The target is an HTH cro/C1-type domain-containing protein, with the sequence: MTIRINLDVMMAKRKIGVGELAEQIGITPANVSILKNGRAKAVRFTTLDAICKALDCQPGDILEWEDDD

The starting design is a 76-residue minibinder: SSAAEMREFLRIAARVLDDARRQGLSLRELARELKALNPEAVDPDDPDDPVVVLNPSPEVIAAYRRVGRRILPRYQ

In silico complex, binder last:
Amino acid sequence: MTIRINLDVMMAKRKIGVGELAEQIGITPANVSILKNGRAKAVRFTTLDAICKALDCQPGDILEWEDDD
Amino acid sequence: SSAAEMREFLRIAARVLDDARRQGLSLRELARELKALNPEAVDPDDPDDPVVVLNPSPEVIAAYRRVGRRILPRYQ
Repeated sequence: MTIRINLDVMMAKRKIGVGELAEQIGITPANVSILKNGRAKAVRFTTLDAICKALDCQPGDILEWEDDD
Repeated sequence: SSAAEMREFLRIAARVLDDARRQGLSLRELARELKALNPEAVDPDDPDDPVVVLNPSPEVIAAYRRVGRRILPRYQ
């Protein structure tokens, strides 16, 4: 069982691409892609806060529990 | 029970983030509390910056639950 960071829905709703999101939250586009593709093992609380501000959403909109059942 | 534990962990992590944004929760103090319970709950390169572990062990989940009950009055 893992937690996934799913940015796809909110990025589509806000019409924000990887490069624009990276600029707004102050991380590299490569780091955004790592988060978007589910390759991160952990994420800093400060990064989650910046993402939620940039996408105007709540942590629950982007943090998902992956069901392996 | 494993699925229920993961949902509770996610709820606690989301509330900790919301409280940090709104109530001035000290991220340094949060990181110190989590590190004392389980070092995997902090970034080893920046121990004052707590992280959400995306594949948490049961011990990490328990650490978040314990800290949440102590630091986040809305969970008490």

The site spans the target's strands, around I3, V43, R44 and L63 to W65, and helical positions including F45, L48, D49 and P59. The binder lays its first helix across this surface, while its residues 50 to 54, a short strand and flanking loops, form hydrogen bonds with the target's backbone. Every structure and binding effect described here is computed, not measured. Each design makes replacements in the template, meaning the best design so far.

## Design 1: P50->E

The P50->E variant brings neither gain nor loss in predicted binding and is not kept. The binder's loop proline rests against target F45 and shares a backbone hydrogen bond with it, whereas glutamate only grazes target A42 and R44. Contacts also shift along the first helix, where new hydrogen bonds from binder D18 and R21 to target G60 and Q58 may compensate.

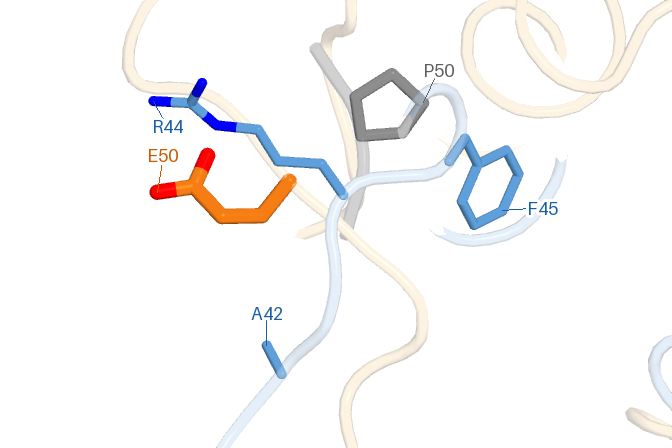
Binder P50->E beside target A42, R44 and F45, with the old side chain gray, the new one orange and the target's residues blue. Throughout, dashed lines are the polar contacts of just the one model drawn; the text follows the consensus of the predictions, so the two can differ.

## Design 2: R21->Y + N55->T

Following R21->Y + N55->T, the complex shows impaired predicted binding, and the template stands. Binder R21, in the first helix, forms a salt bridge with target D49, while loop residue N55 only brushes the target. The variant cannot be placed reliably. Losing the charge pair is a plausible cause, but neither replacement is tested alone.

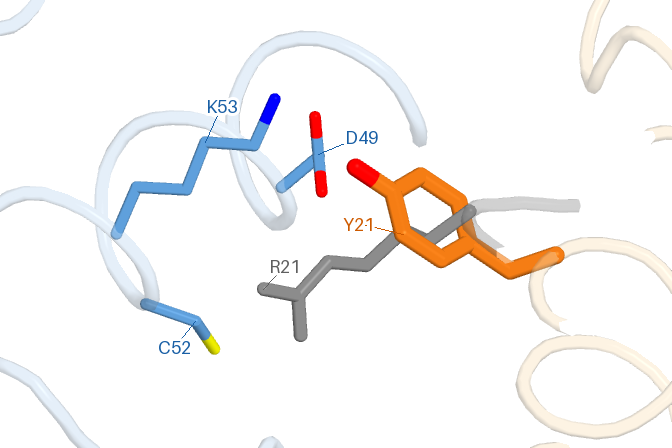
Binder R21->Y, with the variant laid onto the earlier design's pose, near target D49, C52 and K53.

## Design 3: L17->A

Due to L17->A, the modelled interaction is undermined, so leucine stays. From the binder's first helix, L17 reaches target F45, L48, D49 and P59. No dependable arrangement emerges for the variant, but alanine is probably too short to fill this largely hydrophobic patch.

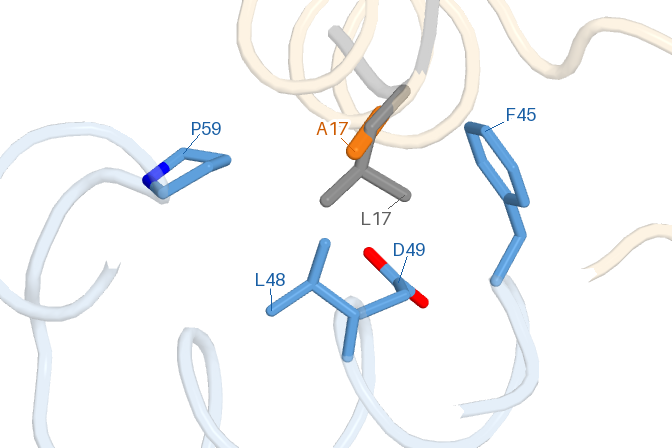
Binder L17->A with target F45, L48, D49 and P59.

## Design 4: L10->F + D18->N

Swapped into the template, L10->F + D18->N is predicted to impair binding and is set aside. Both positions lie in the binder's first helix, with L10 nestled against target I3, L63 and E64, and D18 skimming target Q58. The variant's placement is uncertain. A rigid ring may fit poorly where leucine sits, although the loss of charge at position 18 could also contribute.

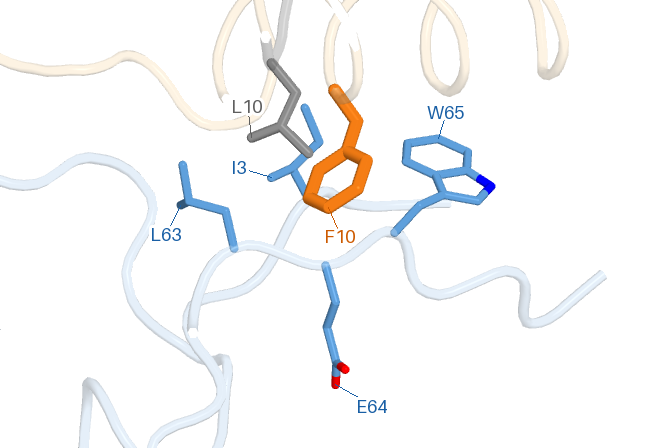
Binder L10->F with target I3, L63, E64 and W65.

## Design 5: R7->Q + N55->Y

Introduced into the binder, R7->Q + N55->Y compromises the expected affinity, and neither is kept. Binder R7, in the first helix, has only glancing contact with target W65, as loop residue N55 has with target M1, T2 and K41. These marginal contacts do not explain the loss, and the variant yields no trustworthy complex to inspect.

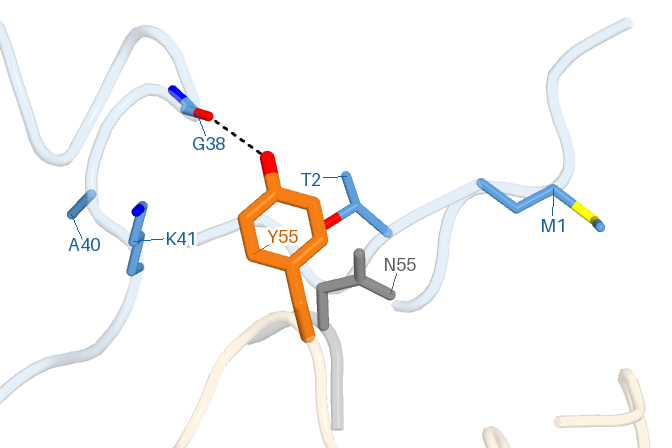
Binder N55->Y with target M1, T2, G38, A40 and K41.

## Design 6: V51->I + Y64->I

The V51->I + Y64->I variant is dropped, as it is predicted to bind worse. In the template, strand residue V51 lies against target A42, V43 and R44, and Y64 in the third helix meets target F45. How the variant docks is unresolved. Extra bulk on the strand, loss of the aromatic ring, or both could be responsible.

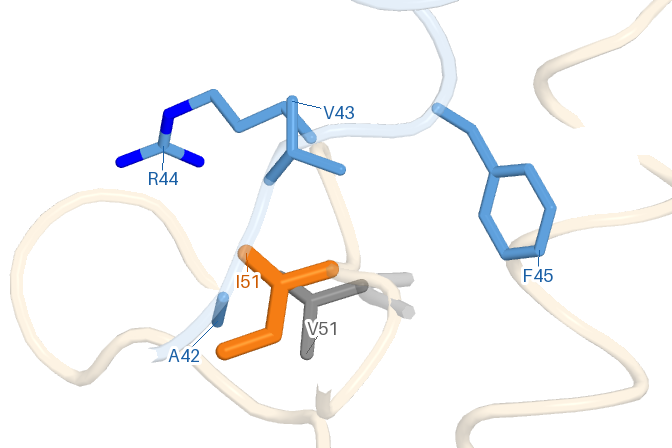
Binder V51->I with target A42, V43, R44 and F45.

## Design 7: L30->M

Following L30->M, computed binding is essentially unchanged, and the template retains leucine. Either side chain reaches from the binder's second helix to target F45. Methionine is hydrophobic and of similar size, so it seems to do the same job.

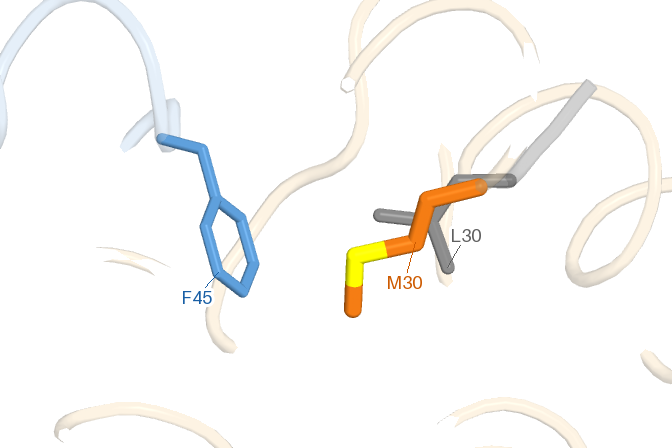
Binder L30->M with target F45.

## Design 8: D49->E

Due to D49->E in the binder, the predicted interaction is greatly reinforced, and this design becomes the template. The loop aspartate lies against target R44 and forms a salt bridge with it. Glutamate stays against R44 but, in this model, trades the bridge for a hydrogen bond to target T46. Its extra methylene probably supplies the reach. Elsewhere, binder A13 gains contact with target F45.

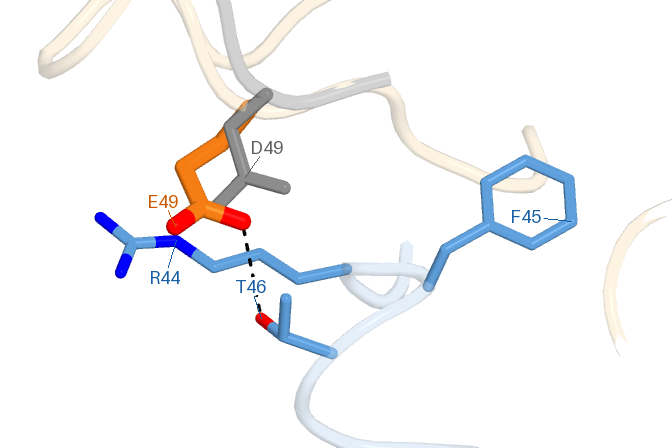
Binder D49->E with target R44, F45 and T46.

## Design 9: V53->A + L54->K

Swapped into the template, V53->A + L54->K severely impairs modelled binding and is discarded. Binder strand position 53 hardly meets the target with either side chain. Loop residue L54, however, sits among target I3, I5, A40, K41 and A42. Lysine preserves the backbone hydrogen bonds to target I3 and K41 and adds a bond to G38, but rests only against T2 and K41. Lost hydrophobic packing at position 54 is the likelier cause, though a cost from V53->A cannot be excluded.

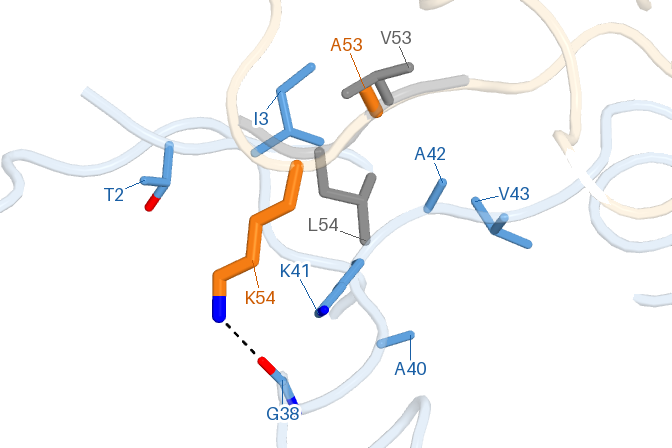
Binder V53->A + L54->K with target T2, I3, G38, A40, K41, A42 and V43.

## Design 10: Y64->E

Introduced into the binder, Y64->E gives a badly compromised predicted affinity, so tyrosine remains. Its ring leans on target F45 from the third helix, whereas glutamate finds no lasting partner. Binder A13 and L27 lose touch with F45 as well, suggesting that a charge here disrupts the hydrophobic cluster around that target residue.

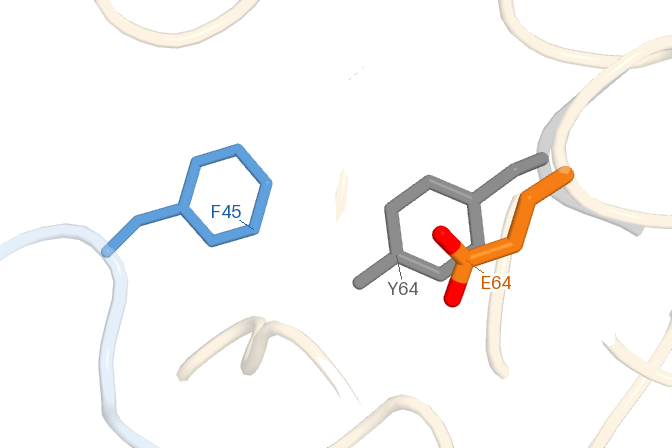
Binder Y64->E with target F45.

## Design 11: F9->S

The F9->S variant is expected to bind far worse and is dropped. F9, in the binder's first helix, covers target I3, while serine makes no persistent contact. Binder M6 also loses its hold on target T2 and I3. A small polar side chain probably leaves this hydrophobic part of the target's strand poorly covered.

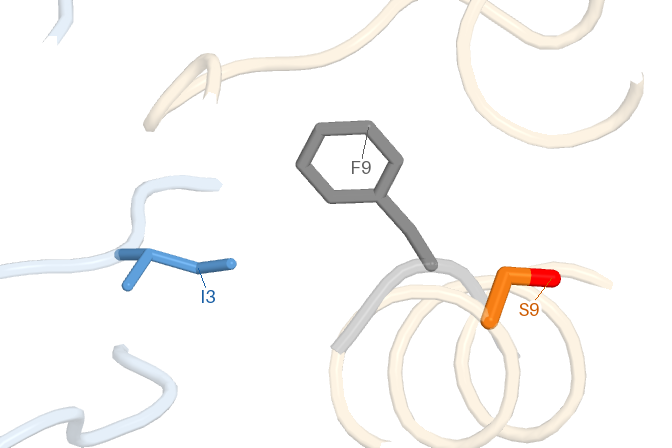
Binder F9->S with target I3.

## Design 12: F9->Y + V16->L

Following F9->Y + V16->L, the complex shows improved predicted binding, and both replacements join E49 in the template. These first-helix positions keep their partners, with tyrosine against target I3 and leucine against target F45. Tyrosine preserves the aromatic ring and leucine adds hydrophobic bulk, so either might fill its space better. The gain cannot be assigned to one alone.

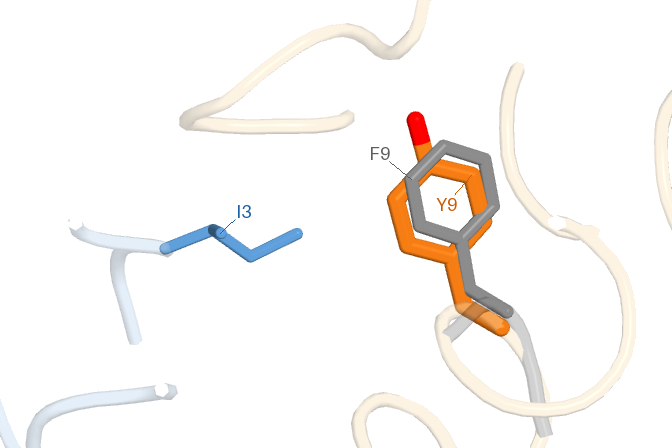
Binder F9->Y with target I3.

## Design 13: Y9->E

Due to Y9->E, the computed interaction is strongly undermined, and the template keeps tyrosine. Glutamate gives up the ring's contact with target I3. Other losses include the backbone hydrogen bond from binder L54 to I3 and the contact between binder V52 and target L48. Together with the serine result, this suggests that position 9 needs a large, mostly nonpolar side chain.

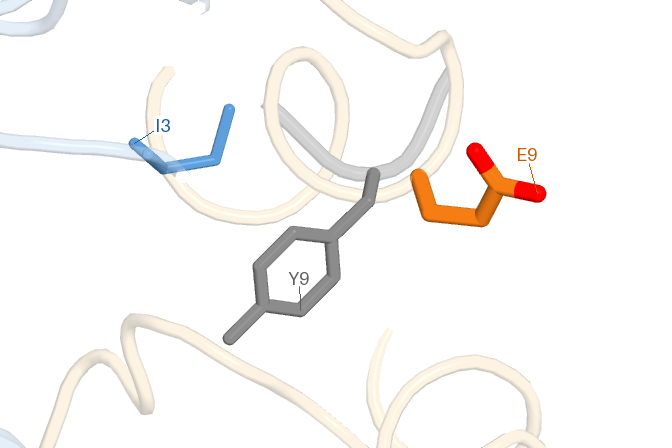
Binder Y9->E with target I3.

## Design 14: D43->W

Swapped into the template, D43->W sharply impairs predicted binding and is not carried forward. Binder D43 forms a salt bridge from its loop to target R44, which bulky, uncharged tryptophan cannot reproduce. That loss or a distorted loop may account for the result, but the variant has no credible docked structure to settle the matter.

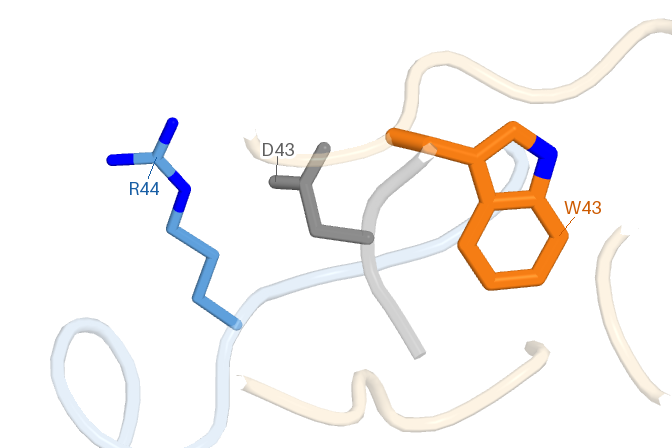
Binder D43->W with target R44.

## Design 15: K35->R

Introduced into the binder, K35->R leaves the expected affinity conserved and the template as it is. Neither lysine nor arginine at this second-helix position engages the target consistently. A replacement that keeps the positive charge away from the interface presumably has little to alter.

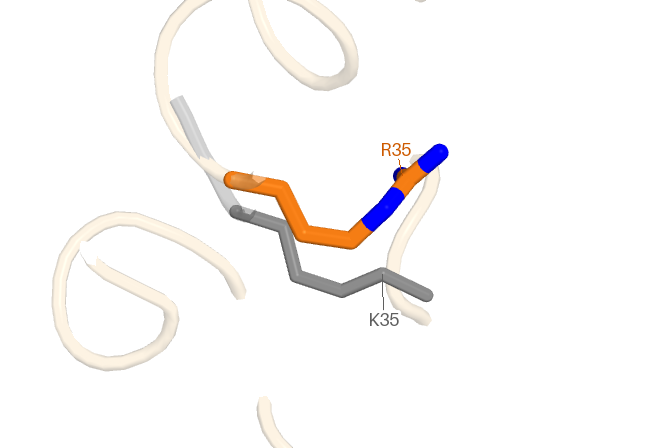
Binder K35->R, with no target residue close enough to draw.

## Design 16: A14->I

The A14->I variant is predicted to bind better and becomes the template. In the preceding template, this first-helix alanine only just reaches target P59, whereas isoleucine settles against the proline ring. The larger hydrophobic side chain probably closes a gap. Binder E49 also gains a salt bridge with target R44, which may contribute.

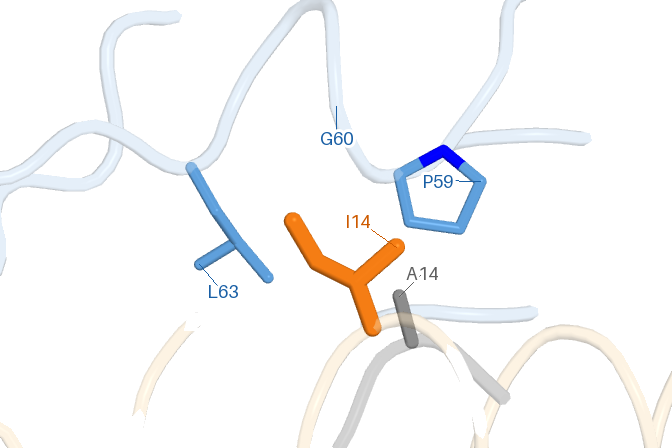
Binder A14->I with target P59, G60 and L63.

## Design 17: K35->R

Following K35->R, now alongside binder I14, the complex again shows about the same modelled binding, and lysine stays. Position 35 still has no stable partner on the target with either side chain, in agreement with design 15.

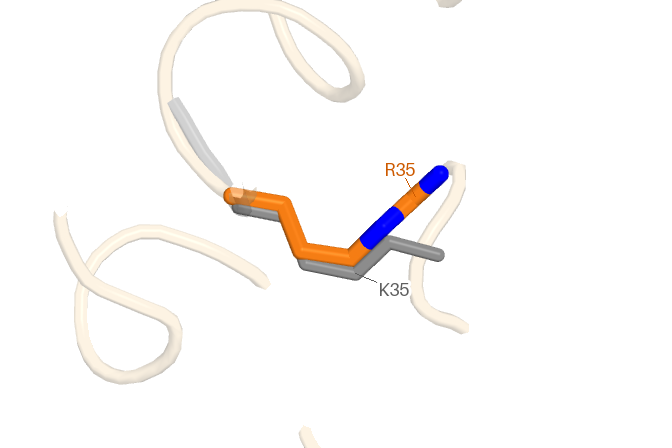
Binder K35->R, with no target residue within drawing distance.

## Design 18: E49->Q

With E49->Q, the predicted interaction is essentially undisturbed, and the template keeps glutamate. Glutamine loses the salt bridge to target R44 and some packing against T46, yet still lies along R44 and hydrogen-bonds to T46. Since the shorter aspartate fares much worse than glutamate despite its charge, reach and hydrogen bonding appear to matter more than charge at this binder position.

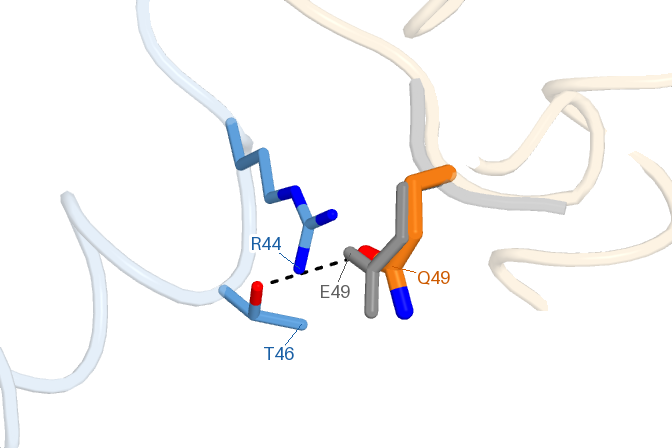
Binder E49->Q with target R44 and T46.

## Design 19: V52->I

Swapped into the template, V52->I does not appreciably alter computed binding and is not adopted. Both strand residues form a backbone hydrogen bond with target V43 and sit against target F45 and L48. The extra methyl group seems to be accommodated without adding anything useful.

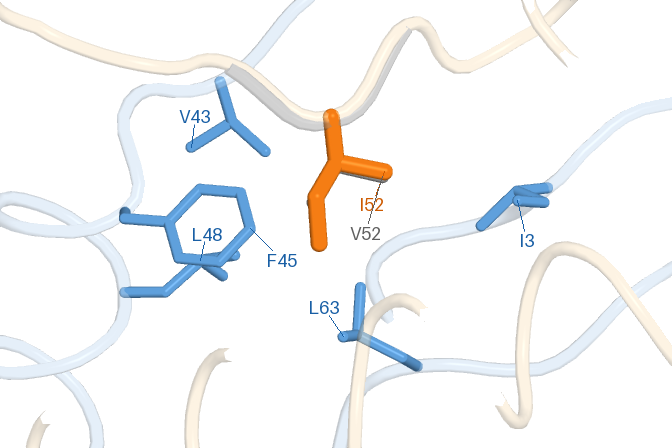
Binder V52->I with target I3, V43, F45, L48 and L63.

## The best design and what the target wants

The best design overall is design 16, which carries F9->Y + A14->I + V16->L + D49->E. It is predicted to bind far better than the starting design, and its interface is modelled with confidence.

Its sequence is: SSAAEMREYLRIAIRLLDDARRQGLSLRELARELKALNPEAVDPDDPDEPVVVLNPSPEVIAAYRRVGRRILPRYQ

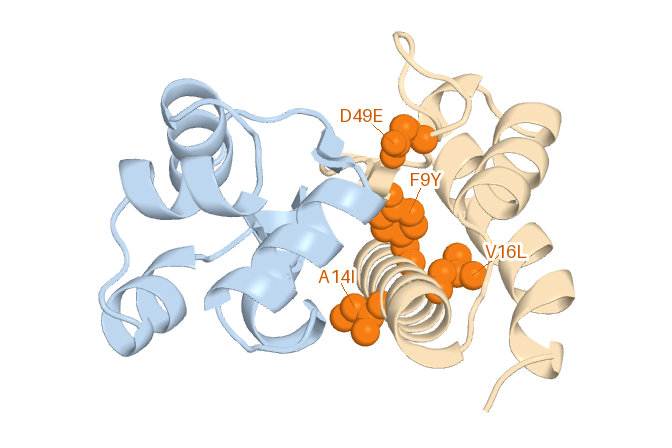
The whole final complex, with the target pale blue, the binder pale orange and the side chains that differ from the start as orange spheres.

The predictions favor hydrophobic cover over target I3, F45 and P59. At target I3, that means an aromatic residue at binder position 9, accompanied by M6, L10 and L54. Around target F45, it means keeping binder L17 and Y64 within a cluster that includes L16, L27, L30 and V52, with methionine tolerated at 30 and isoleucine at 52. At target P59, isoleucine is favored over alanine at binder position 14. Backbone hydrogen bonds from binder V52 and L54 tie the strand region to target V43, I3 and K41.

Among the polar contacts, the predictions favor aspartate at binder position 43, facing target R44, and glutamate or glutamine at binder position 49, long enough to reach target T46. Binder R21 is worth retaining opposite target D49, although the evidence for it, as for L10 and L54, comes from paired replacements. The models argue against serine or glutamate at binder position 9, alanine at 17, tryptophan at 43, glutamate at 64 and, less certainly, lysine at 54. They generally favor keeping the side chains over the target's hydrophobic patches large and uncharged.